# Side-chain replacements in a minibinder against a Weiservirinae helix-turn-helix protein

The surface covered by the binder was a patch of helices and loops on a helix-turn-helix DNA binding protein from Weiservirinae. It presented arginines and tyrosines beside a loop containing alanine, proline and aspartate.

Target sequence: MPQTKYELVWITENVAKLMADNGIRYRSDLAKLIGLGRTTVYEAFAPDWSGTATHTVLAHVAGYFGVSITRLVVDPGKRTRNRKAVPVSGLTVMA

Starting minibinder, 77 residues: SKDIKGATEEDTQALVNEVVRTGEKRNLTANQVEIQAHDRIVDHFGVDDTNSSEFLALLKLVTALAIRRLKAIAANQ

Predicted complex (target, then binder):
Amino acid sequence: MPQTKYELVWITENVAKLMADNGIRYRSDLAKLIGLGRTTVYEAFAPDWSGTATHTVLAHVAGYFGVSITRLVVDPGKRTRNRKAVPVSGLTVMA
Amino acid sequence: SKDIKGATEEDTQALVNEVVRTGEKRNLTANQVEIQAHDRIVDHFGVDDTNSSEFLALLKLVTALAIRRLKAIAANQ
């Protein structure tokens, strides 16, 4: 079976609100605040705060602001559970 | 490293081109174009001070030029 690629997609509305609530307009300022390089943050976020999280960016945003990671990214497991069961092995995916 | 006071017309065009490319790809609003321009200027020159008159002038210029080009691109769709 071909492998499905899963990504941690930002919940853009939640991230944008978090940034607005904290007075953060620019990704370069976010990078400084959370202690990551600008390139790393720019690759994770478009100017509208959409995009895909890496493990590192997600951890640093969640930790710095004190928010649950489940508020920041779409949970791939939740989307799968809404449709159909995922086989335990993953090697015999029915859906 | 390149000082922002020494920014050339070539620097400005490179910044505008990159901001336009992103703005077209992502359908950025005018506000988001300014955000992109800001972050690209910071990266292009490696500046930490975004309150200088030189930075703010360049930001206004790059943003205005990028918006003008994005509007022209949209009119041709």
């Amino acid at each position: 079976m071909p492998q499905t690629k899963y990504e941690l997609v930002w919940i853009t509305e939640n991230v944008a609100k978090l940034m607005a609530d904290n007075g953060i307009r620019y990704r370069s300022d976010l990078a400084k605040l959370i202690g990551l390089g600008r390139t790393t943050v720019y690759e994770a976020f478009a100017p509208d705060w959409s995009g895909t999280a890496t493990h590192t960016v997600l951890a640093h945003v969640a930790g710095y602001f004190g928010v649950s990671i489940t508020r920041l990214v779409v949970d791939p497991g939740k989307r799968t559970r809404n449709r159909k069961a995922v086989p335990v092995s993953g090697l015999t995916v029915m859906a | 490293s390149k000082d922002i006071k020494g920014a050339t017309e070539e620097d400005t065009q490179a910044l505008v081109n990159e901001v336009v490319r992103t703005g077209e790809k992502r359908n950025l609003t005018a506000n988001q174009v300014e955000i992109q321009a800001h972050d690209r200027i910071v990266d292009h020159f490696g500046v930490d001070d975004t309150n200088s008159s030189e930075f703010l002038a360049l930001l206004k210029l790059v943003t205005a030029l990028a918006i003008r080009r994005l509007k022209a691109i949209a009119a041709n769709q």

All structures and binding outcomes described here were computed rather than measured. The starting binder lay with its second helix across this patch, and each candidate was made from the running best and compared with it.

## The second helix and its flanks

The first candidate changed binder Ile35 to Leu and Gln36 to Met. Ile35 had rested against target Arg25, Tyr26 and Pro47, while Gln36 had touched that proline and hydrogen-bonded to target Arg27. Computed binding went down sharply, and no reliable complex was predicted. Altered branching or the lost polar amide could have been responsible.

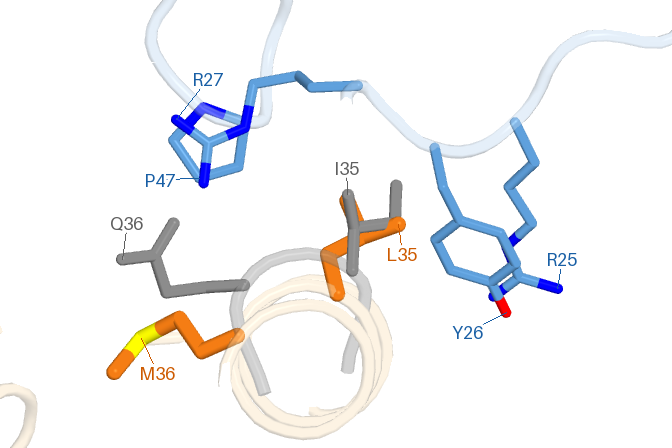
Binder Ile35 to Leu and Gln36 to Met, with old side chains gray, new ones orange, and target Arg25, Tyr26, Arg27 and Pro47 blue. In every panel, a dashed line is a polar contact in that particular model; the text goes by what most predictions agree on, which may be fewer bonds.

Binder Arg40 to Asn and Asp48 to Tyr replaced residues that had only grazed target Tyr42 and Lys32, respectively. This candidate ranked far lower and could not be placed with confidence. Such marginal contacts did not explain the loss.

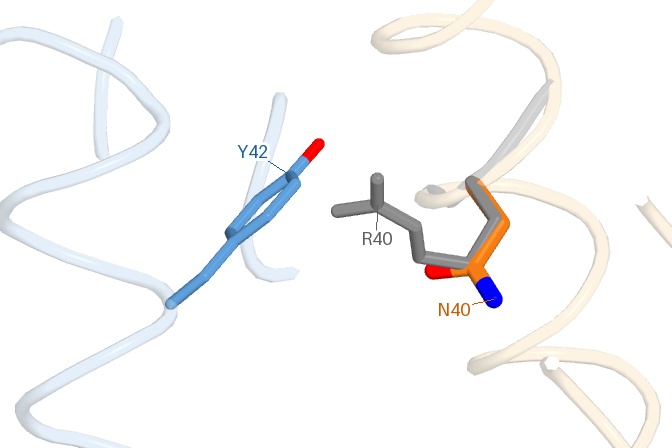
Binder Arg40 to Asn near target Tyr42, with the variant laid onto the earlier design's pose.

Binder Arg26 to Tyr, in the first helix, was paired with Gln32 to Tyr, in the second. The old residues had lain against target Ala46 and Asp48, respectively. The pair was predicted to be helpful and entered the running best. Both contacts persisted, and binder Tyr32 and Thr22 now also reached target Pro47. Fuller coverage of the loop probably helped, although neither replacement was isolated.

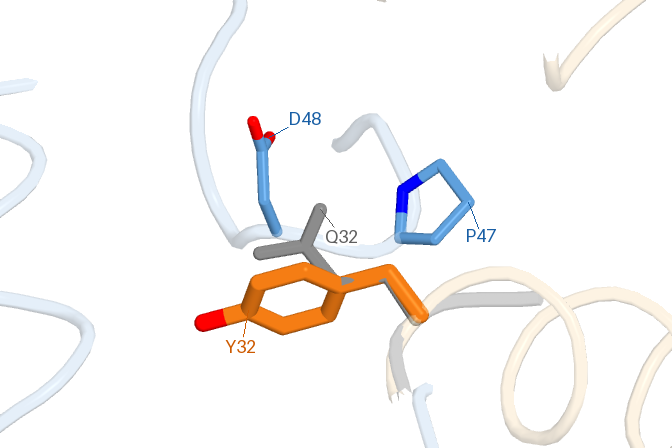
Binder Gln32 to Tyr beside target Pro47 and Asp48.

## Around the target's proline loop

Binder Tyr32 to Gln and Gln36 to Glu removed the ring lying on target Pro47 and Asp48 and put a charge on the hydrogen-bond partner of target Arg27. The candidate was a much poorer predicted binder, with no dependable pose. Loss of the ring was a plausible cause, but this pair alone could not establish it.

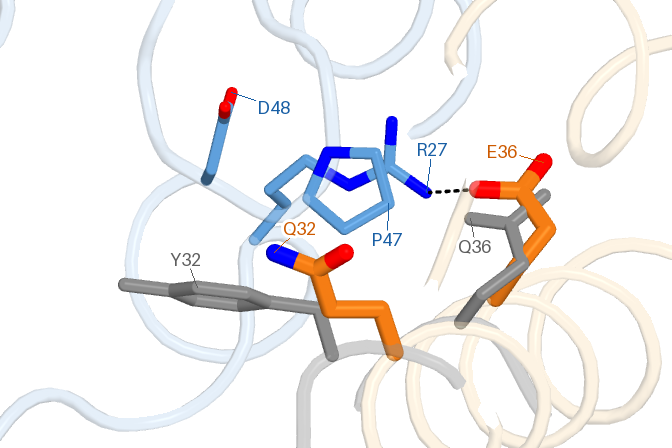
Binder Tyr32 to Gln and Gln36 to Glu with target Arg27, Pro47 and Asp48.

Binder Tyr26 to Phe and Tyr32 to Met exchanged the side chains covering target Ala46, Pro47 and Asp48. Computed binding went down. The new residues kept the same partners, but binder Thr22 lost touch with the proline, suggesting that hydrophobicity alone did not reproduce the tyrosines' fit.

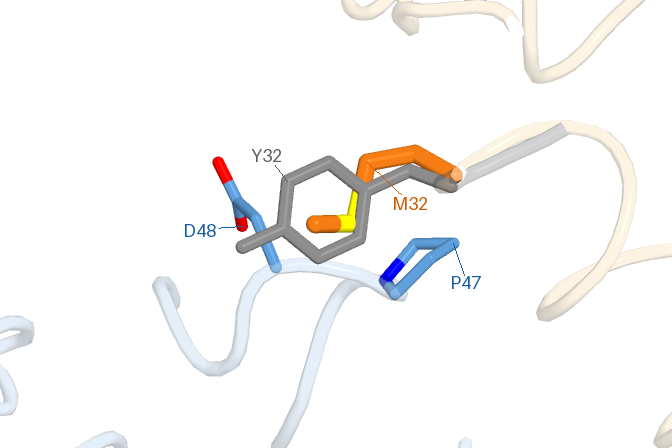
Binder Tyr32 to Met beside target Pro47 and Asp48.

Binder Leu28, in the loop before the second helix, had touched target Pro47, and binder Glu34 had formed a salt bridge with target Arg25. Changing Leu28 to Val and Glu34 to Asn was predicted to be very harmful and left the binder's placement uncertain. Shorter reach and lost charge were both possible reasons.

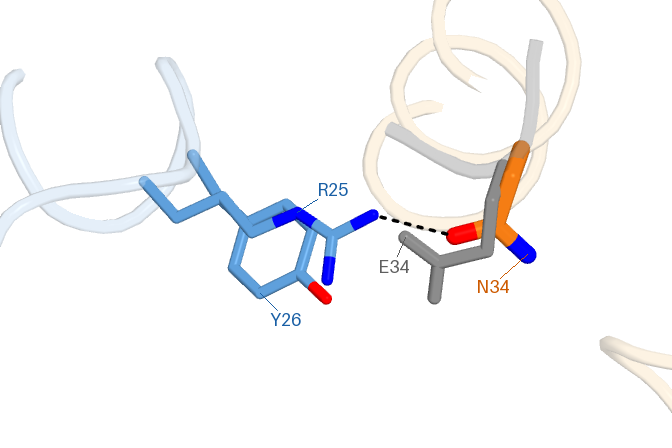
Binder Glu34 to Asn near target Arg25 and Tyr26.

## The target's arginines

Binder Asp39 to Leu was combined with Val42 to Ser. Asp39 had formed a salt bridge with target Arg27 and hydrogen bonds to the backbone of target Arg27 and Ser28, with further bonds to target Ser28 and Tyr42. Val42 had rested on target Ser28 and Arg38. The candidate ranked far lower, without a credible complex. Leucine could not supply the carboxylate's bonds, and serine probably offered less packing.

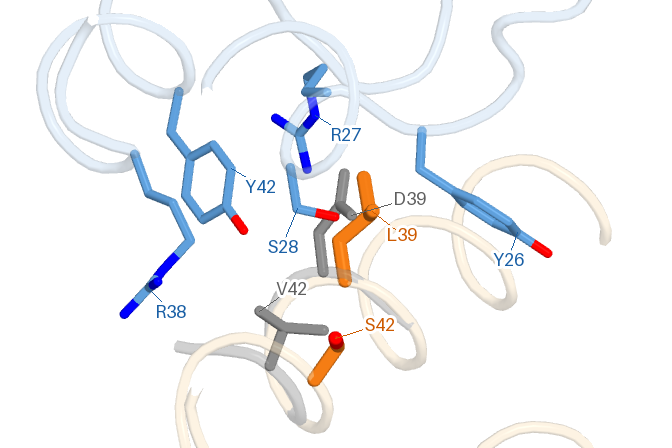
Binder Asp39 to Leu and Val42 to Ser, laid onto the earlier pose, with target Tyr26, Arg27, Ser28, Arg38 and Tyr42.

Binder Leu28 to Phe and Gln36 to Ile altered neighbours of target Pro47, the glutamine also being bonded to target Arg27. The result was a poorer predicted binder. Both new residues touched the proline and Phe28 reached target Asp48, but the arginine bond and binder Thr22's contact disappeared. The added hydrophobic surface apparently did not compensate.

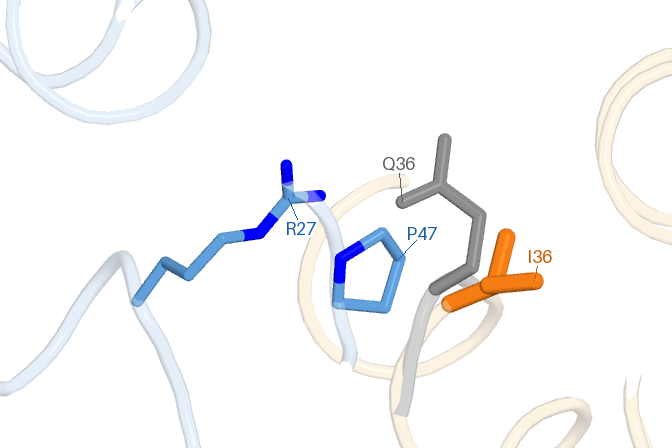
Binder Gln36 to Ile with target Arg27 and Pro47.

Binder Gln36 to Glu was then made alone, at the same site between target Arg27 and Pro47. Computed binding went up, and Glu36 was carried forward. It kept the proline contact and turned the hydrogen bond into a salt bridge, which seemingly outweighed the new proximity of binder Arg40 to the like-charged target Arg27. This also implicated the removal of binder Tyr32 in the earlier loss involving Glu36.

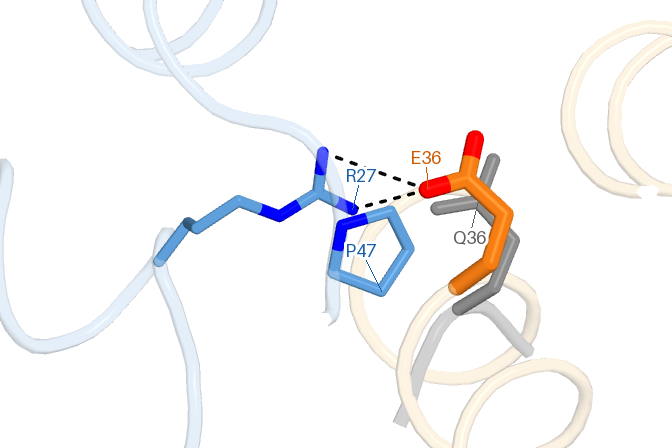
Binder Gln36 to Glu with target Arg27 and Pro47.

Binder Asn31 to Trp replaced a hydrogen-bond partner of target Arg25. It was predicted to be harmless but brought no clear gain, so Asn31 stayed. The indole lay against the arginine, perhaps offsetting the lost bond.

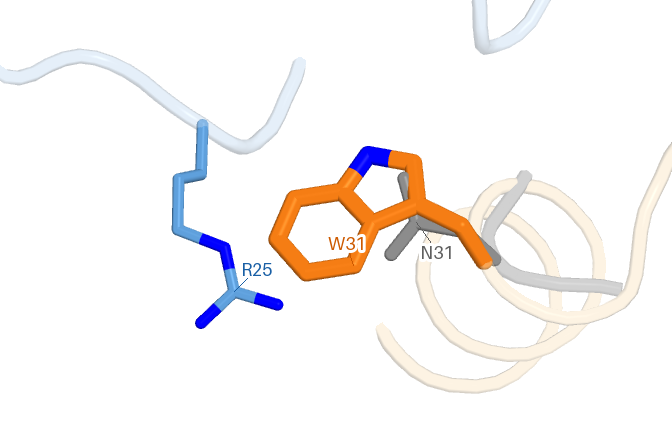
Binder Asn31 to Trp beside target Arg25.

## The side chains enclosing target Pro47

Binder Tyr32 to Glu exchanged the ring over target Pro47 and Asp48 for a carboxylate. Computed binding went down steeply, and no trustworthy pose emerged. Glutamate probably sacrificed packing on the proline while bringing negative charge near the aspartate.

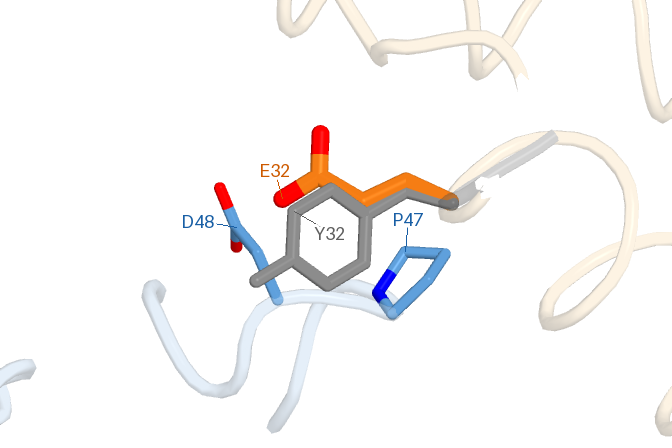
Binder Tyr32 to Glu, laid onto the earlier pose, near target Pro47 and Asp48.

Binder Leu28 to Gln and Tyr32 to Phe changed residues resting on target Pro47, with Tyr32 also meeting target Asp48. The candidate ranked lower, although these contacts survived. A polar glutamine may have suited the proline less well, or the tyrosine hydroxyl may have mattered.

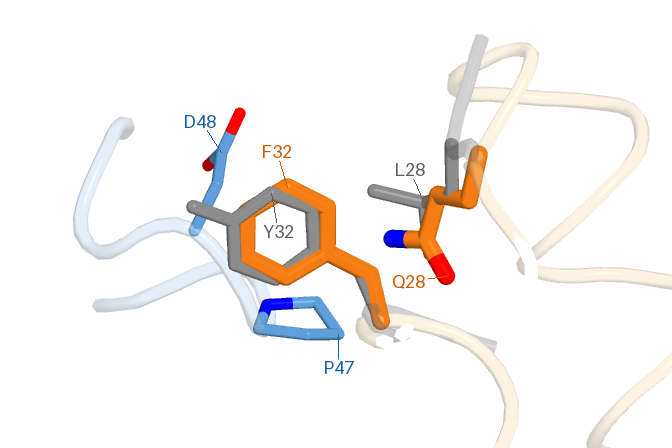
Binder Tyr32 to Phe and Leu28 to Gln beside target Pro47 and Asp48.

Binder Thr22 to Met and Leu28 to His likewise involved side chains touching target Pro47. Together they were predicted to be very harmful, and the complex became uncertain. The longer methionine or the polar imidazole may have disturbed the fit around the proline.

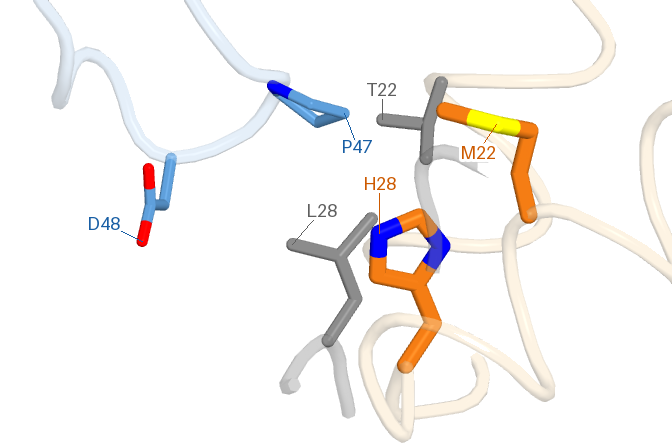
Binder Leu28 to His and Thr22 to Met near target Pro47 and Asp48.

Binder Ile35 to Leu was paired with Val42 to Glu. The isoleucine had contacted target Arg25, Tyr26 and Pro47, and the valine target Ser28 and Arg38. This was a far poorer predicted binder, lacking a reliable pose. Both candidates containing Leu35 had now fared badly, hinting that isoleucine's shape mattered, though neither isolated it.

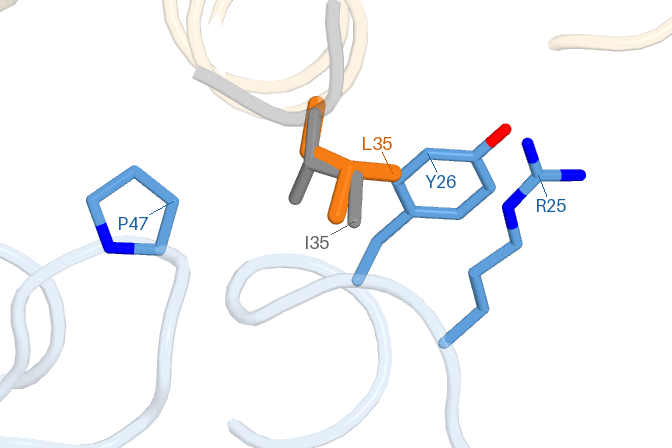
Binder Ile35 to Leu among target Arg25, Tyr26 and Pro47.

Binder Tyr32 to Phe and Glu34 to Arg modified the ring on target Pro47 and Asp48 and reversed the charge paired with target Arg25. The candidate ranked much lower. The modelled binder shifted, bringing Phe32 against target Arg38 and Tyr42 and leaving Arg34 without a steady partner. Repulsion from target Arg25 may have contributed.

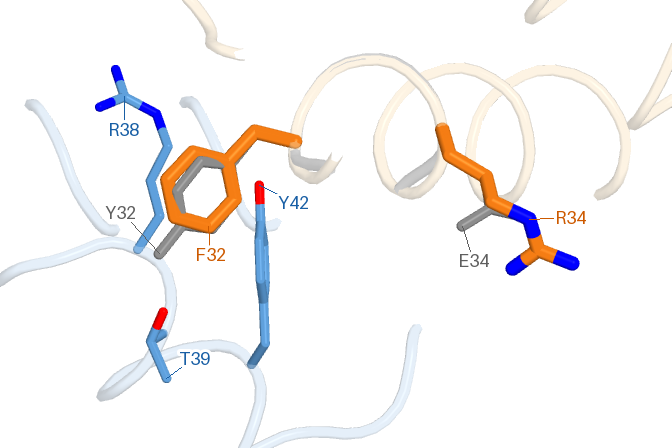
Binder Tyr32 to Phe and Glu34 to Arg, with the old binder laid onto the new pose, near target Arg38, Thr39 and Tyr42.

Binder Tyr26 to Arg and Tyr32 to Gly replaced the rings over target Ala46, Pro47 and Asp48. Computed binding went down greatly. Arg26 hydrogen-bonded to the backbone of target Tyr42, Glu43 and Phe45 but approached the positive target Arg27, while Gly32 scarcely reached the proline. Binder Asp39 also lost its bond to the backbone of target Ser28. The new bonds apparently could not make up for these changes.

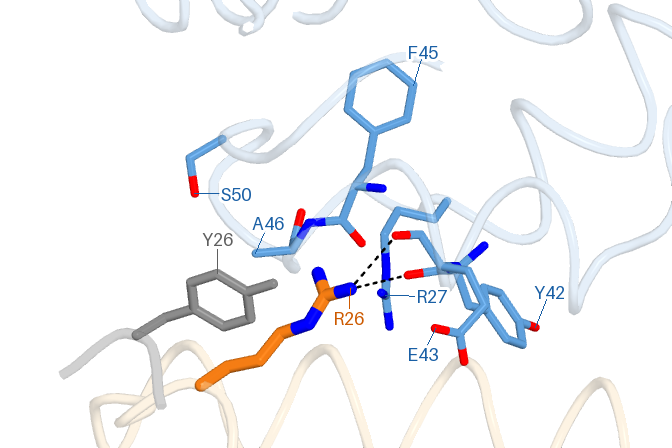
Binder Tyr26 to Arg with target Arg27, Tyr42, Glu43, Phe45, Ala46 and Ser50.

## The central polar site and the third helix

Binder Leu28 to Val and Asp39 to Pro altered a contact with target Pro47 and the polar network around target Arg27, Ser28 and Tyr42. The pair was predicted to be severely harmful, with no convincing placement. Proline removed the carboxylate and may have distorted the helix, although valine could also have contributed.

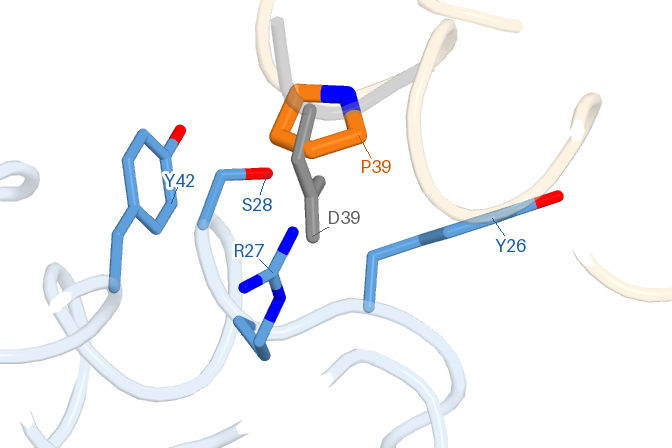
Binder Asp39 to Pro with target Tyr26, Arg27, Ser28 and Tyr42.

Binder Leu59 to Lys and Ala72 to Glu changed third-helix residues that had made no consistent target contact. The candidate ranked higher and became the running best. Lys59 hydrogen-bonded to target Tyr26, and binder Glu34 gained packing and a hydrogen bond with that same tyrosine. Glu72 remained without a steady partner, making the lysine the likelier contributor, though it was not tested alone.

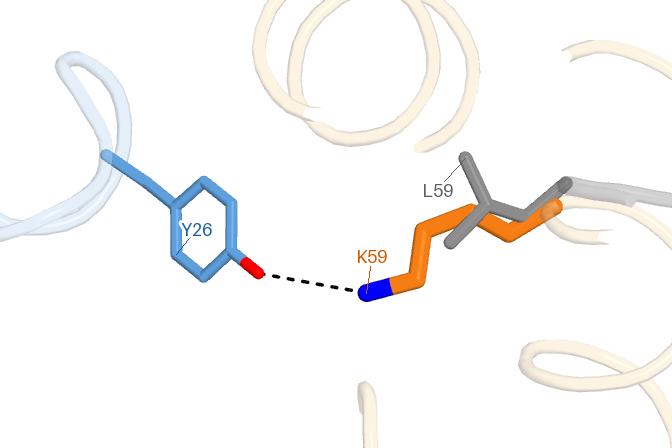
Binder Leu59 to Lys beside target Tyr26.

## The interface as a whole

That candidate was the best overall and a far better predicted binder than the start. It carried Arg26 to Tyr, Gln32 to Tyr, Gln36 to Glu, Leu59 to Lys and Ala72 to Glu, and its interface was modelled with confidence.

Final sequence: SKDIKGATEEDTQALVNEVVRTGEKYNLTANYVEIEAHDRIVDHFGVDDTNSSEFLALKKLVTALAIRRLKEIAANQ

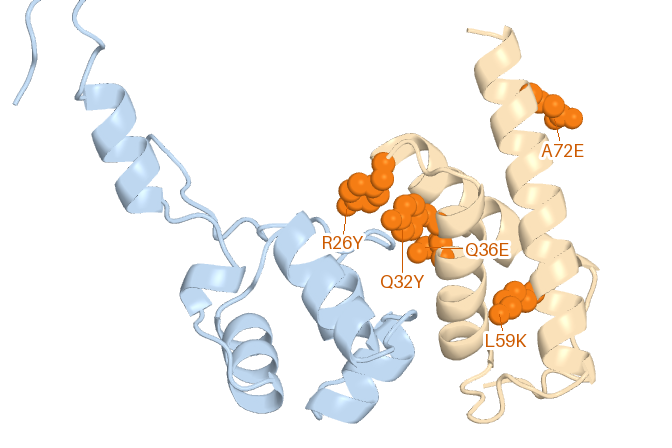
The final complex, with the target pale blue, the binder pale orange and side chains that differ from the start as orange spheres.

The predictions favored a second helix that met the target's arginines with acidic side chains: binder Glu34 at target Arg25, binder Glu36 and Asp39 at target Arg27, and binder Asp43, which was never varied, at target Arg38. They also favored enclosing the target's proline loop with binder Thr22, Tyr26, Leu28, Tyr32 and Ile35, the evidence being most direct for Tyr32. Binder Val42 supplied compact nonpolar packing, position 31 accepted asparagine or tryptophan, and a hydrogen-bond donor at position 59 appeared to suit target Tyr26.

The predictions disfavored an acidic or very small residue at binder position 32, and candidates that gave up the carboxylate at 34 or 39, made 36 hydrophobic, or replaced Leu28 or Ile35. Because most of these replacements came in pairs, the cautions applied more firmly to the combinations than to any single residue.